# A minibinder against a HicB antitoxin

How does a small helical protein grip a surface that changes chemistry within a few residues? The target, a type II toxin-antitoxin system HicB family antitoxin from Ignavibacteriota, presents strands and loops rich in serine, threonine and glycine beside a helix that mixes hydrophobic and acidic side chains. All structures here are computed, so every effect on binding is a prediction rather than a measurement.

Target sequence: MEYLIIIEKSKTGYSAYPPDLPGVGVTGKTKKLVLALIKEAIEFHLEDIYSSGKKIPKPKNEAATVTVKIKAA

Starting binder: SDYFVQEAEQYANQFATPPQKEIIYEYAERLQDLVDNSPDPEAITDDEVLAVVEDIEDEKLKERMEFWARFEFRRLMRELRRRR

In silico complex, binder last:
């Protein structure tokens, strides 16, 4: 099962969260760390949902990119 | 050890407003006290962790901190076992 991850970069580090799993998110100093942590956090969250007898939310979100032409400022 | 206090700065810097940062730092210290004052940190339950952050009034911040506290506690316990 695959969940979309949004990664946000800031001057202090990175954050990652899956839009389909509200409340789940991690932060870390490097992108590599954050990617490992978000996988662990999602698995932790899904185990919690399953053990409580609730339905695991299905992945619904997709990401895409578009190429645009930007007039020079 | 000051695990929660150290992790709180990185956590808060990614999203929190200044008032929210003060809340995060205050409750990170309370979480650290829970661990530091426990005779057996590995026996601390999820319910005990959640009780620390229960009185946060900002419901969205509370929900984020409930997850953060449980997840970071699990990471801390794994770190402590690894160092044994």

The 84-residue binder lays helix 1 along the target's strands and helix 4 against the target's helix. Each mutant is made from the running best and compared with it.

## The strand face and the helical face

Q: What happens with binder replacements Tyr11 to Gln, Gln14 to Val and Phe71 to Leu?

A: The mutant is predicted to weaken binding, and its placement is uncertain. In helix 1, Tyr11 had grazed target Thr27, while Gln14 hydrogen-bonded to target Ser10 and Thr12. In helix 4, Phe71 packed against target Val26, Glu40, Ala41 and Phe44. Leucine may fill that space less well, but the three effects cannot be separated.

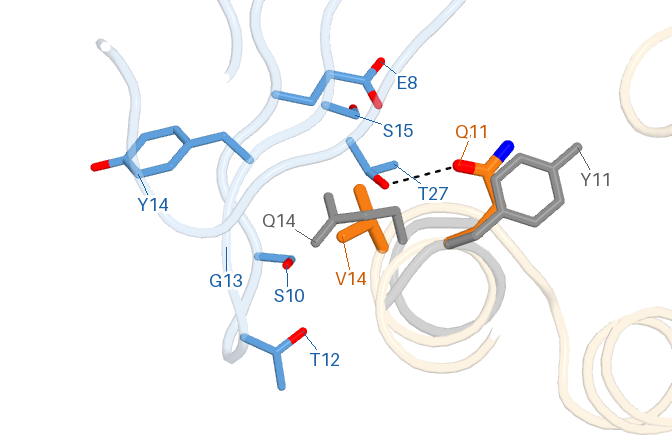
Gln14 to Val and Tyr11 to Gln near target Ser10, Thr12 and Thr27, with old side chains gray, new ones orange and target residues blue. The close-ups each come from a single predicted structure, whose polar contacts are dashed; the text counts only contacts that most of the models share.

Q: How does helix 4 take Glu66 to Lys, Phe67 to Tyr and Leu76 to Phe?

A: These are expected to hurt, and no reliable pose emerges. Only Phe67 had steady contacts, with target Val24, Ala41, Phe44 and His45. An added hydroxyl may suit this largely hydrophobic patch poorly.

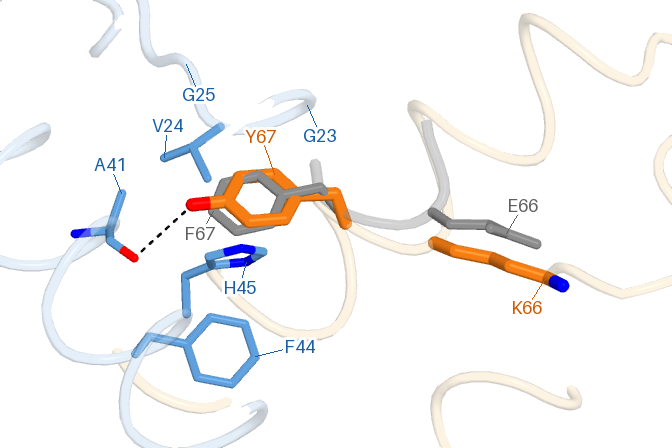
Phe67 to Tyr and Glu66 to Lys, with target Val24, Phe44 and His45.

Q: What about Gln14 to Thr with Phe71 to Ile?

A: The pair is predicted to diminish binding, again without a clear placement. Both new side chains branch near the backbone, which helices tend to disfavor, and isoleucine lacks the flat ring that met target Phe44.

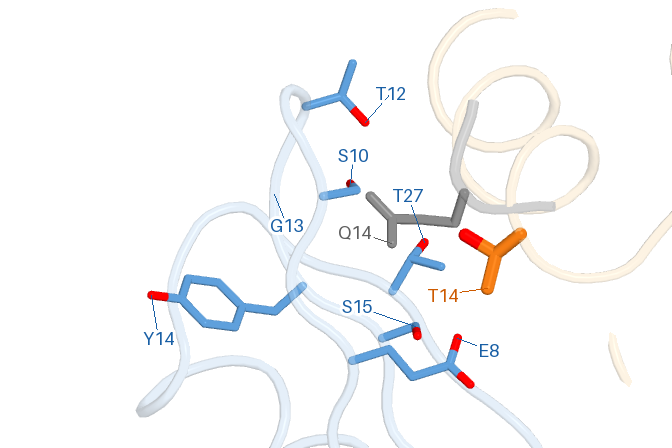
Gln14 to Thr beside target Ser10, Thr12 and Ser15.

## The rim of the site

Q: What follows from Asn13 to Asp in helix 1 and Arg64 to Gln in helix 4?

A: They are predicted to strengthen binding, and this mutant becomes the running best. Asp13 touches target Thr12 more lightly than asparagine did, and Gln64 just reaches target Gly23. The unchanged binder Phe15 now packs against target Ser15, Tyr17 and Gly25, so the gain may be indirect.

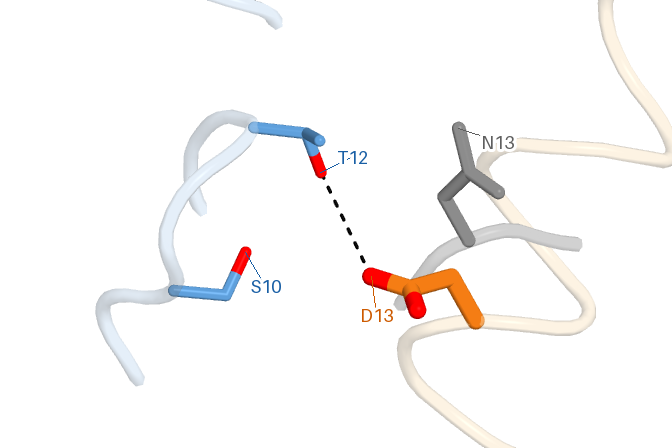
Asn13 to Asp beside target Ser10 and Thr12.

Q: And Gln6 to Asp, Gln10 to Met and Glu63 to Gln?

A: The trio is predicted to be advantageous and is carried forward. In helix 1, position 6 stays out of contact, while Met10 extends glutamine's packing on target Thr27 to Gly28 and Lys29, as a flexible nonpolar chain plausibly can. Gln63 in helix 4 brushes target Pro22. Binder Asp13 and Gln14 also gain hydrogen bonds, to target Ser10 and the Gly13 backbone respectively, so the credit is shared.

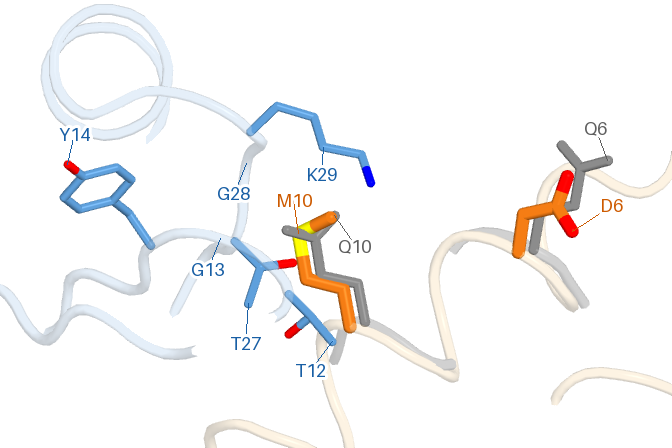
Gln10 to Met and Gln6 to Asp, with target Thr27, Gly28 and Lys29.

## Around target Phe44

Q: What does Arg74 to Asn do alone?

A: This helix 4 replacement is predicted to weaken binding sharply, leaving the pose unresolved. Arginine lay against target Phe44 and formed a salt bridge with Glu40. Asparagine is probably too short to cover the ring or reach the acid.

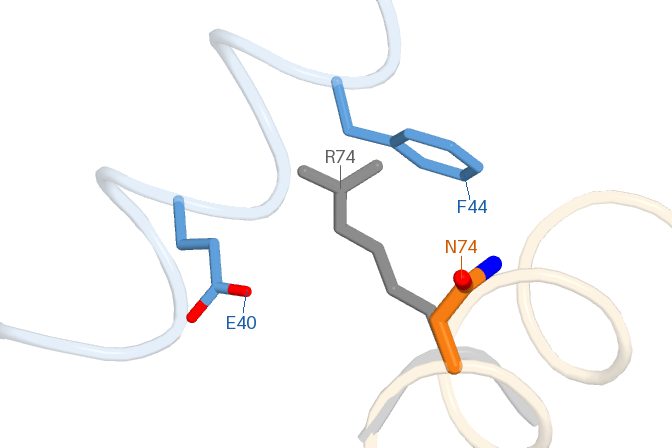
Arg74 to Asn, overlaid on the earlier pose, with target Glu40 and Phe44.

Q: How do Phe67 to Tyr and Phe71 to His fare together?

A: They are expected to hurt badly, and the mutant cannot be placed reliably. Both phenylalanines packed against target Ala41 and Phe44. The replacements remain aromatic but add polar atoms, which are likely costly to bury there.

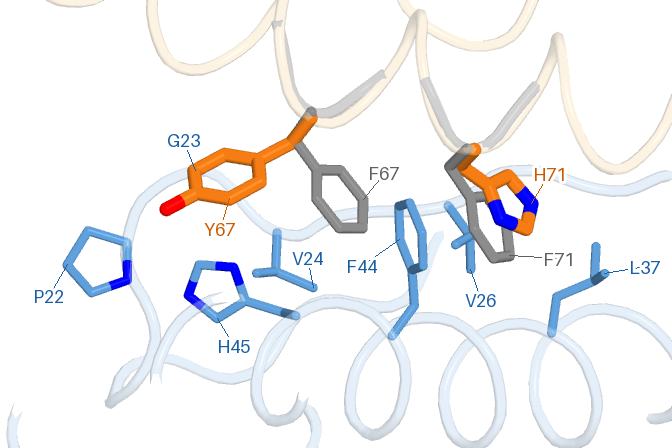
Phe67 to Tyr and Phe71 to His, overlaid on the earlier pose, with target Val24, Val26 and Phe44.

Q: What of Gln14 to Ser, Phe67 to Trp and Arg70 to Ile?

A: The combination is predicted to be very damaging, with no dependable pose. Arg70 in helix 4 had packed on target Phe44 and paired with Asp48, a salt bridge isoleucine cannot make. Tryptophan may crowd the patch around target Val24, and serine has less reach than glutamine toward the strands.

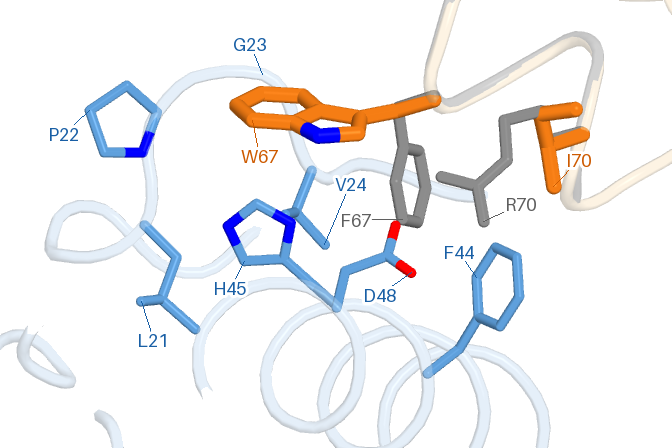
Phe67 to Trp and Arg70 to Ile, overlaid on the earlier pose, with target Val24, Phe44 and Asp48.

## Helix 1, its loop and helix 4

Q: What comes of Ala16 to Gly, in the loop after helix 1?

A: It is predicted to boost binding and joins the running best. Neither residue touches the target steadily, though binder Met10 gains contact with target Thr12. Glycine's backbone freedom may let helix 1 settle, but the contacts do not establish this.

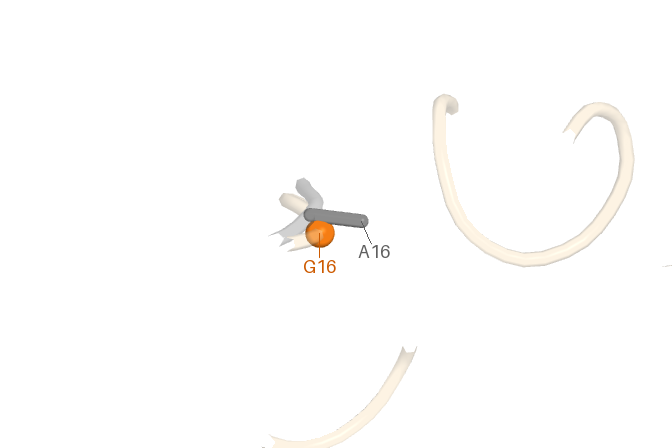
Ala16 to Gly, with no target residue close enough to draw.

Q: What if Met10 to Phe accompanies Phe67 to Tyr?

A: The pair is predicted to diminish binding greatly, and the binder shifts. Phe10 keeps target Thr27 but trades Thr12, Gly28 and Lys29 for Ser15, Gly25 and Val26. Tyr67 keeps target Val24 and meets His45 but leaves Ala41 and Phe44. Binder Glu7 and Tyr11 gain hydrogen bonds, while Asp13 loses those to target Ser10 and Thr12. New contacts need not repay the ones they displace.

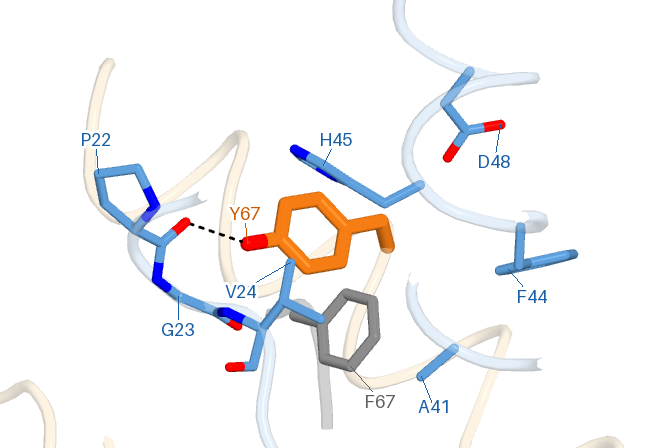
Phe67 to Tyr among target Val24, Ala41, Phe44 and His45.

Q: How does Arg74 to Glu compare?

A: It is expected to hurt severely, and the placement becomes uncertain. In the running best, arginine rests on target Phe44. Glutamate likely covers that ring poorly and brings negative charge near target Glu40.

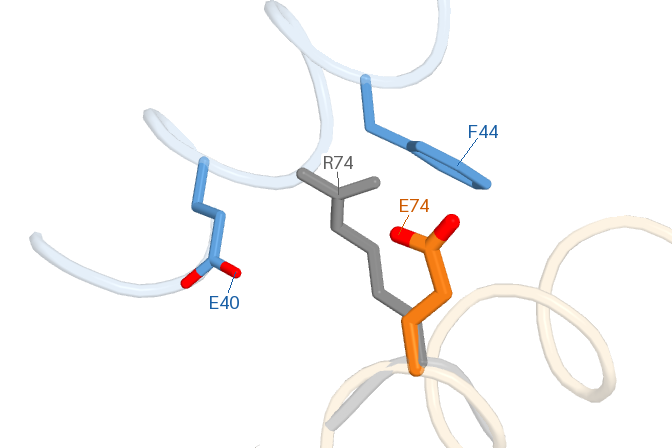
Arg74 to Glu, overlaid on the earlier pose, with target Glu40 and Phe44.

Q: What is the effect of Phe15 to Met, Phe71 to Met and Arg75 to Lys?

A: Together they are predicted to weaken binding greatly, with no trustworthy pose. Phe15 in helix 1 spanned target Ser15, Tyr17 and Gly25 through Thr27. In helix 4, Phe71 bridged target Val26 and Phe44, and Arg75 lay on Leu37. Losing two broad rings is a plausible cause.

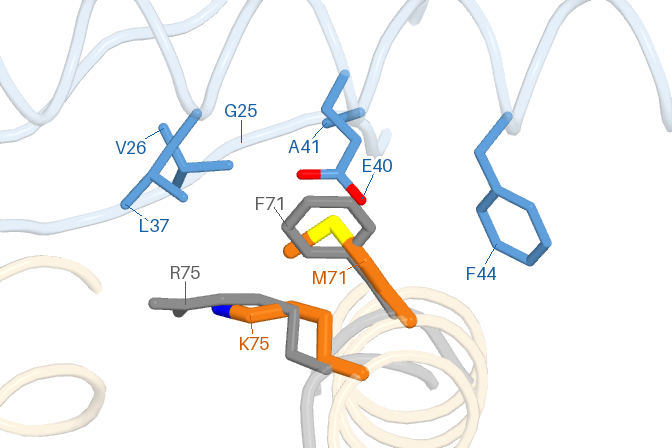
Phe71 to Met and Arg75 to Lys, with target Val26, Leu37 and Phe44.

Q: How does helix 1 respond to Tyr11 to Asn, Asp13 to Trp and Gln14 to Ser?

A: This mutant is predicted to be highly damaging to binding, and its pose is unclear. Tyr11 made only glancing contacts, but Asp13 and Gln14 both hydrogen-bonded to target Ser10. Bulky tryptophan cannot accept hydrogen bonds as aspartate does, which may contribute.

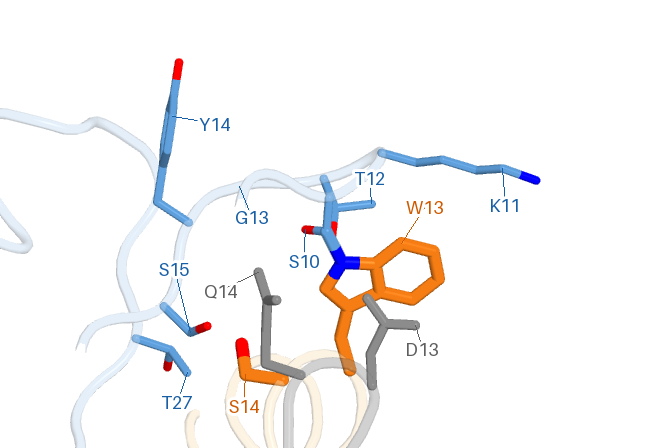
Gln14 to Ser and Asp13 to Trp beside target Ser10, Thr12 and Ser15.

Q: And Glu7 to Lys with Phe67 to Tyr?

A: They are expected to hurt considerably, leaving no convincing placement. Glu7 in helix 1 only skimmed target Thr27, whereas Phe67 packed on target Val24, Ala41 and Phe44. Every mutant carrying Tyr67 has lost ground, which casts suspicion on the hydroxyl, though it never appears alone.

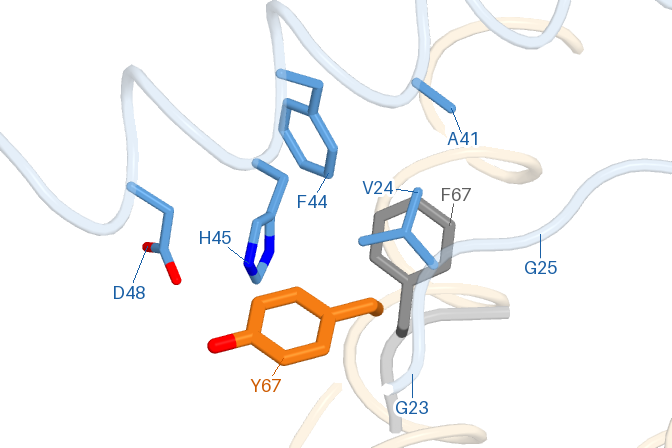
Phe67 to Tyr near target Val24, Ala41 and Phe44.

Q: What does Phe15 to Met do by itself?

A: It is predicted to diminish binding substantially. Of the ring's spread across the strands, methionine retains only target Gly25, and binder Asp13 stops packing on target Thr12. Hydrophobicity alone appears insufficient, perhaps because a flat ring suits the shallow surface over glycine.

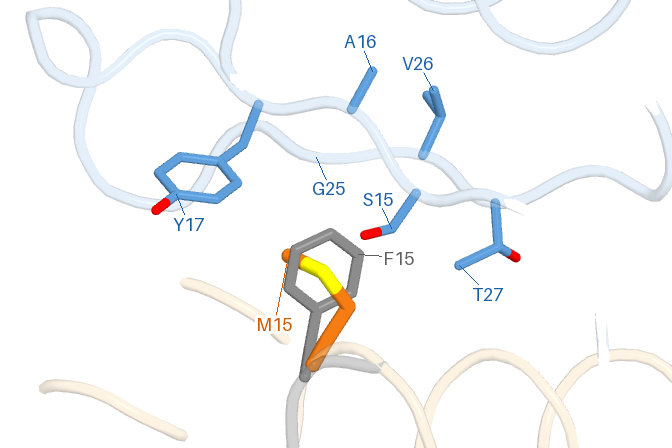
Phe15 to Met over target Ser15, Tyr17, Gly25 and Thr27.

## The interface edges and helix 2

Q: What results from Gln14 to Ala, Arg74 to His and Arg75 to Leu?

A: The set is predicted to strengthen binding and becomes the running best. Ala14 gives up glutamine's hydrogen bonds and only grazes target Ser15 and Thr27, so those bonds are dispensable in this combination. His74 keeps target Phe44 and hydrogen-bonds to Glu40, while Leu75 offers target Leu37 a fully nonpolar partner. These may outweigh the packing lost between binder Asp13 and target Thr12, and between binder Phe67 and target Phe44. No single replacement can take the credit.

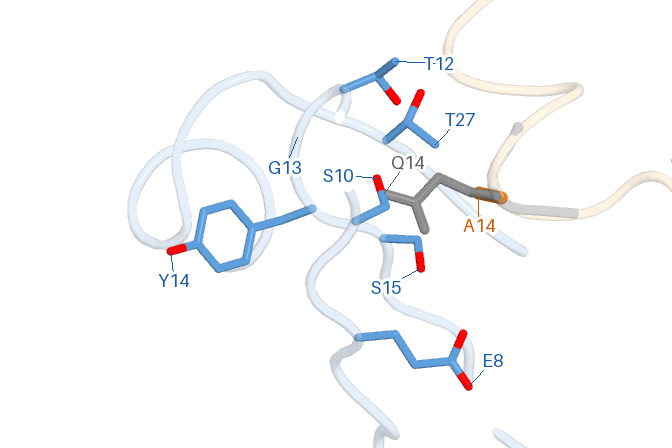
Gln14 to Ala near target Ser10, Ser15 and Thr27.

Q: What about Asp33 to Ala in helix 2?

A: It is predicted to be tolerated, with essentially no change, and is not retained. Neither side chain makes steady contact with the target.

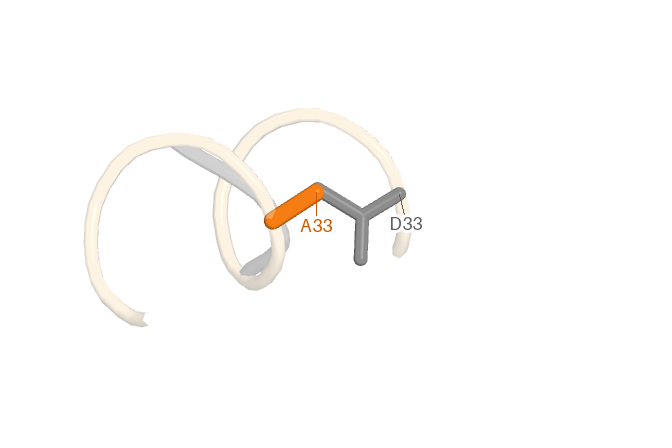
Asp33 to Ala, with no target residue near enough to show.

## The whole interface

The overall best is the mutant that introduced Ala14, His74 and Leu75. It has a confidently modeled interface and is predicted to bind far better than the starting design.

Final binder: SDYFVDEAEMYADAFGTPPQKEIIYEYAERLQDLVDNSPDPEAITDDEVLAVVEDIEDEKLKQQMEFWARFEFHLLMRELRRRR

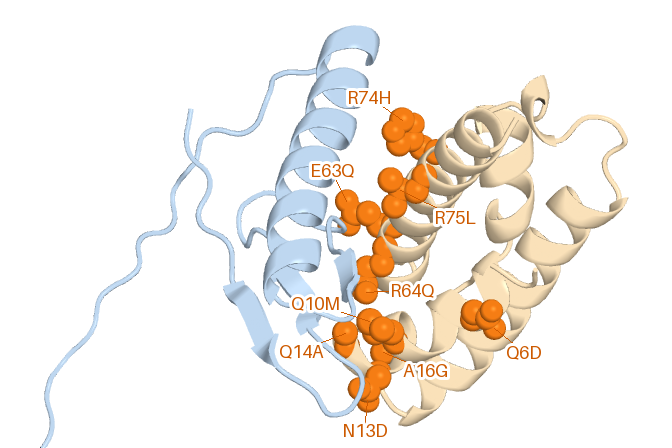
The final complex, with the target pale blue, the binder pale orange and side chains that differ from the start as orange spheres.

On the target's strands, the predictions favor a flat aromatic ring at binder position 15, the clearest isolated packing result. They also favor designs with flexible, nonpolar Met10 across target Thr27 to Lys29, and Asp13 accepting hydrogen bonds from target Ser10 and Thr12. Binder position 14 can be small, and glycine is preferred over alanine at 16.

On the helical face, they favor keeping binder Phe67 and Phe71 against the patch formed by target Val24, Val26, Ala41 and Phe44, with binder Leu75 on target Leu37. Binder Arg70 and Arg78 pair with target Asp48 and Glu40 respectively. Binder position 74 appears to need a side chain that covers target Phe44 and can donate a hydrogen bond to Glu40, as histidine or arginine can.

The predictions argue against methionine at binder position 15 and asparagine or glutamate at 74. They also disfavor replacing Phe67 or Phe71, although those replacements were only ever tried alongside others.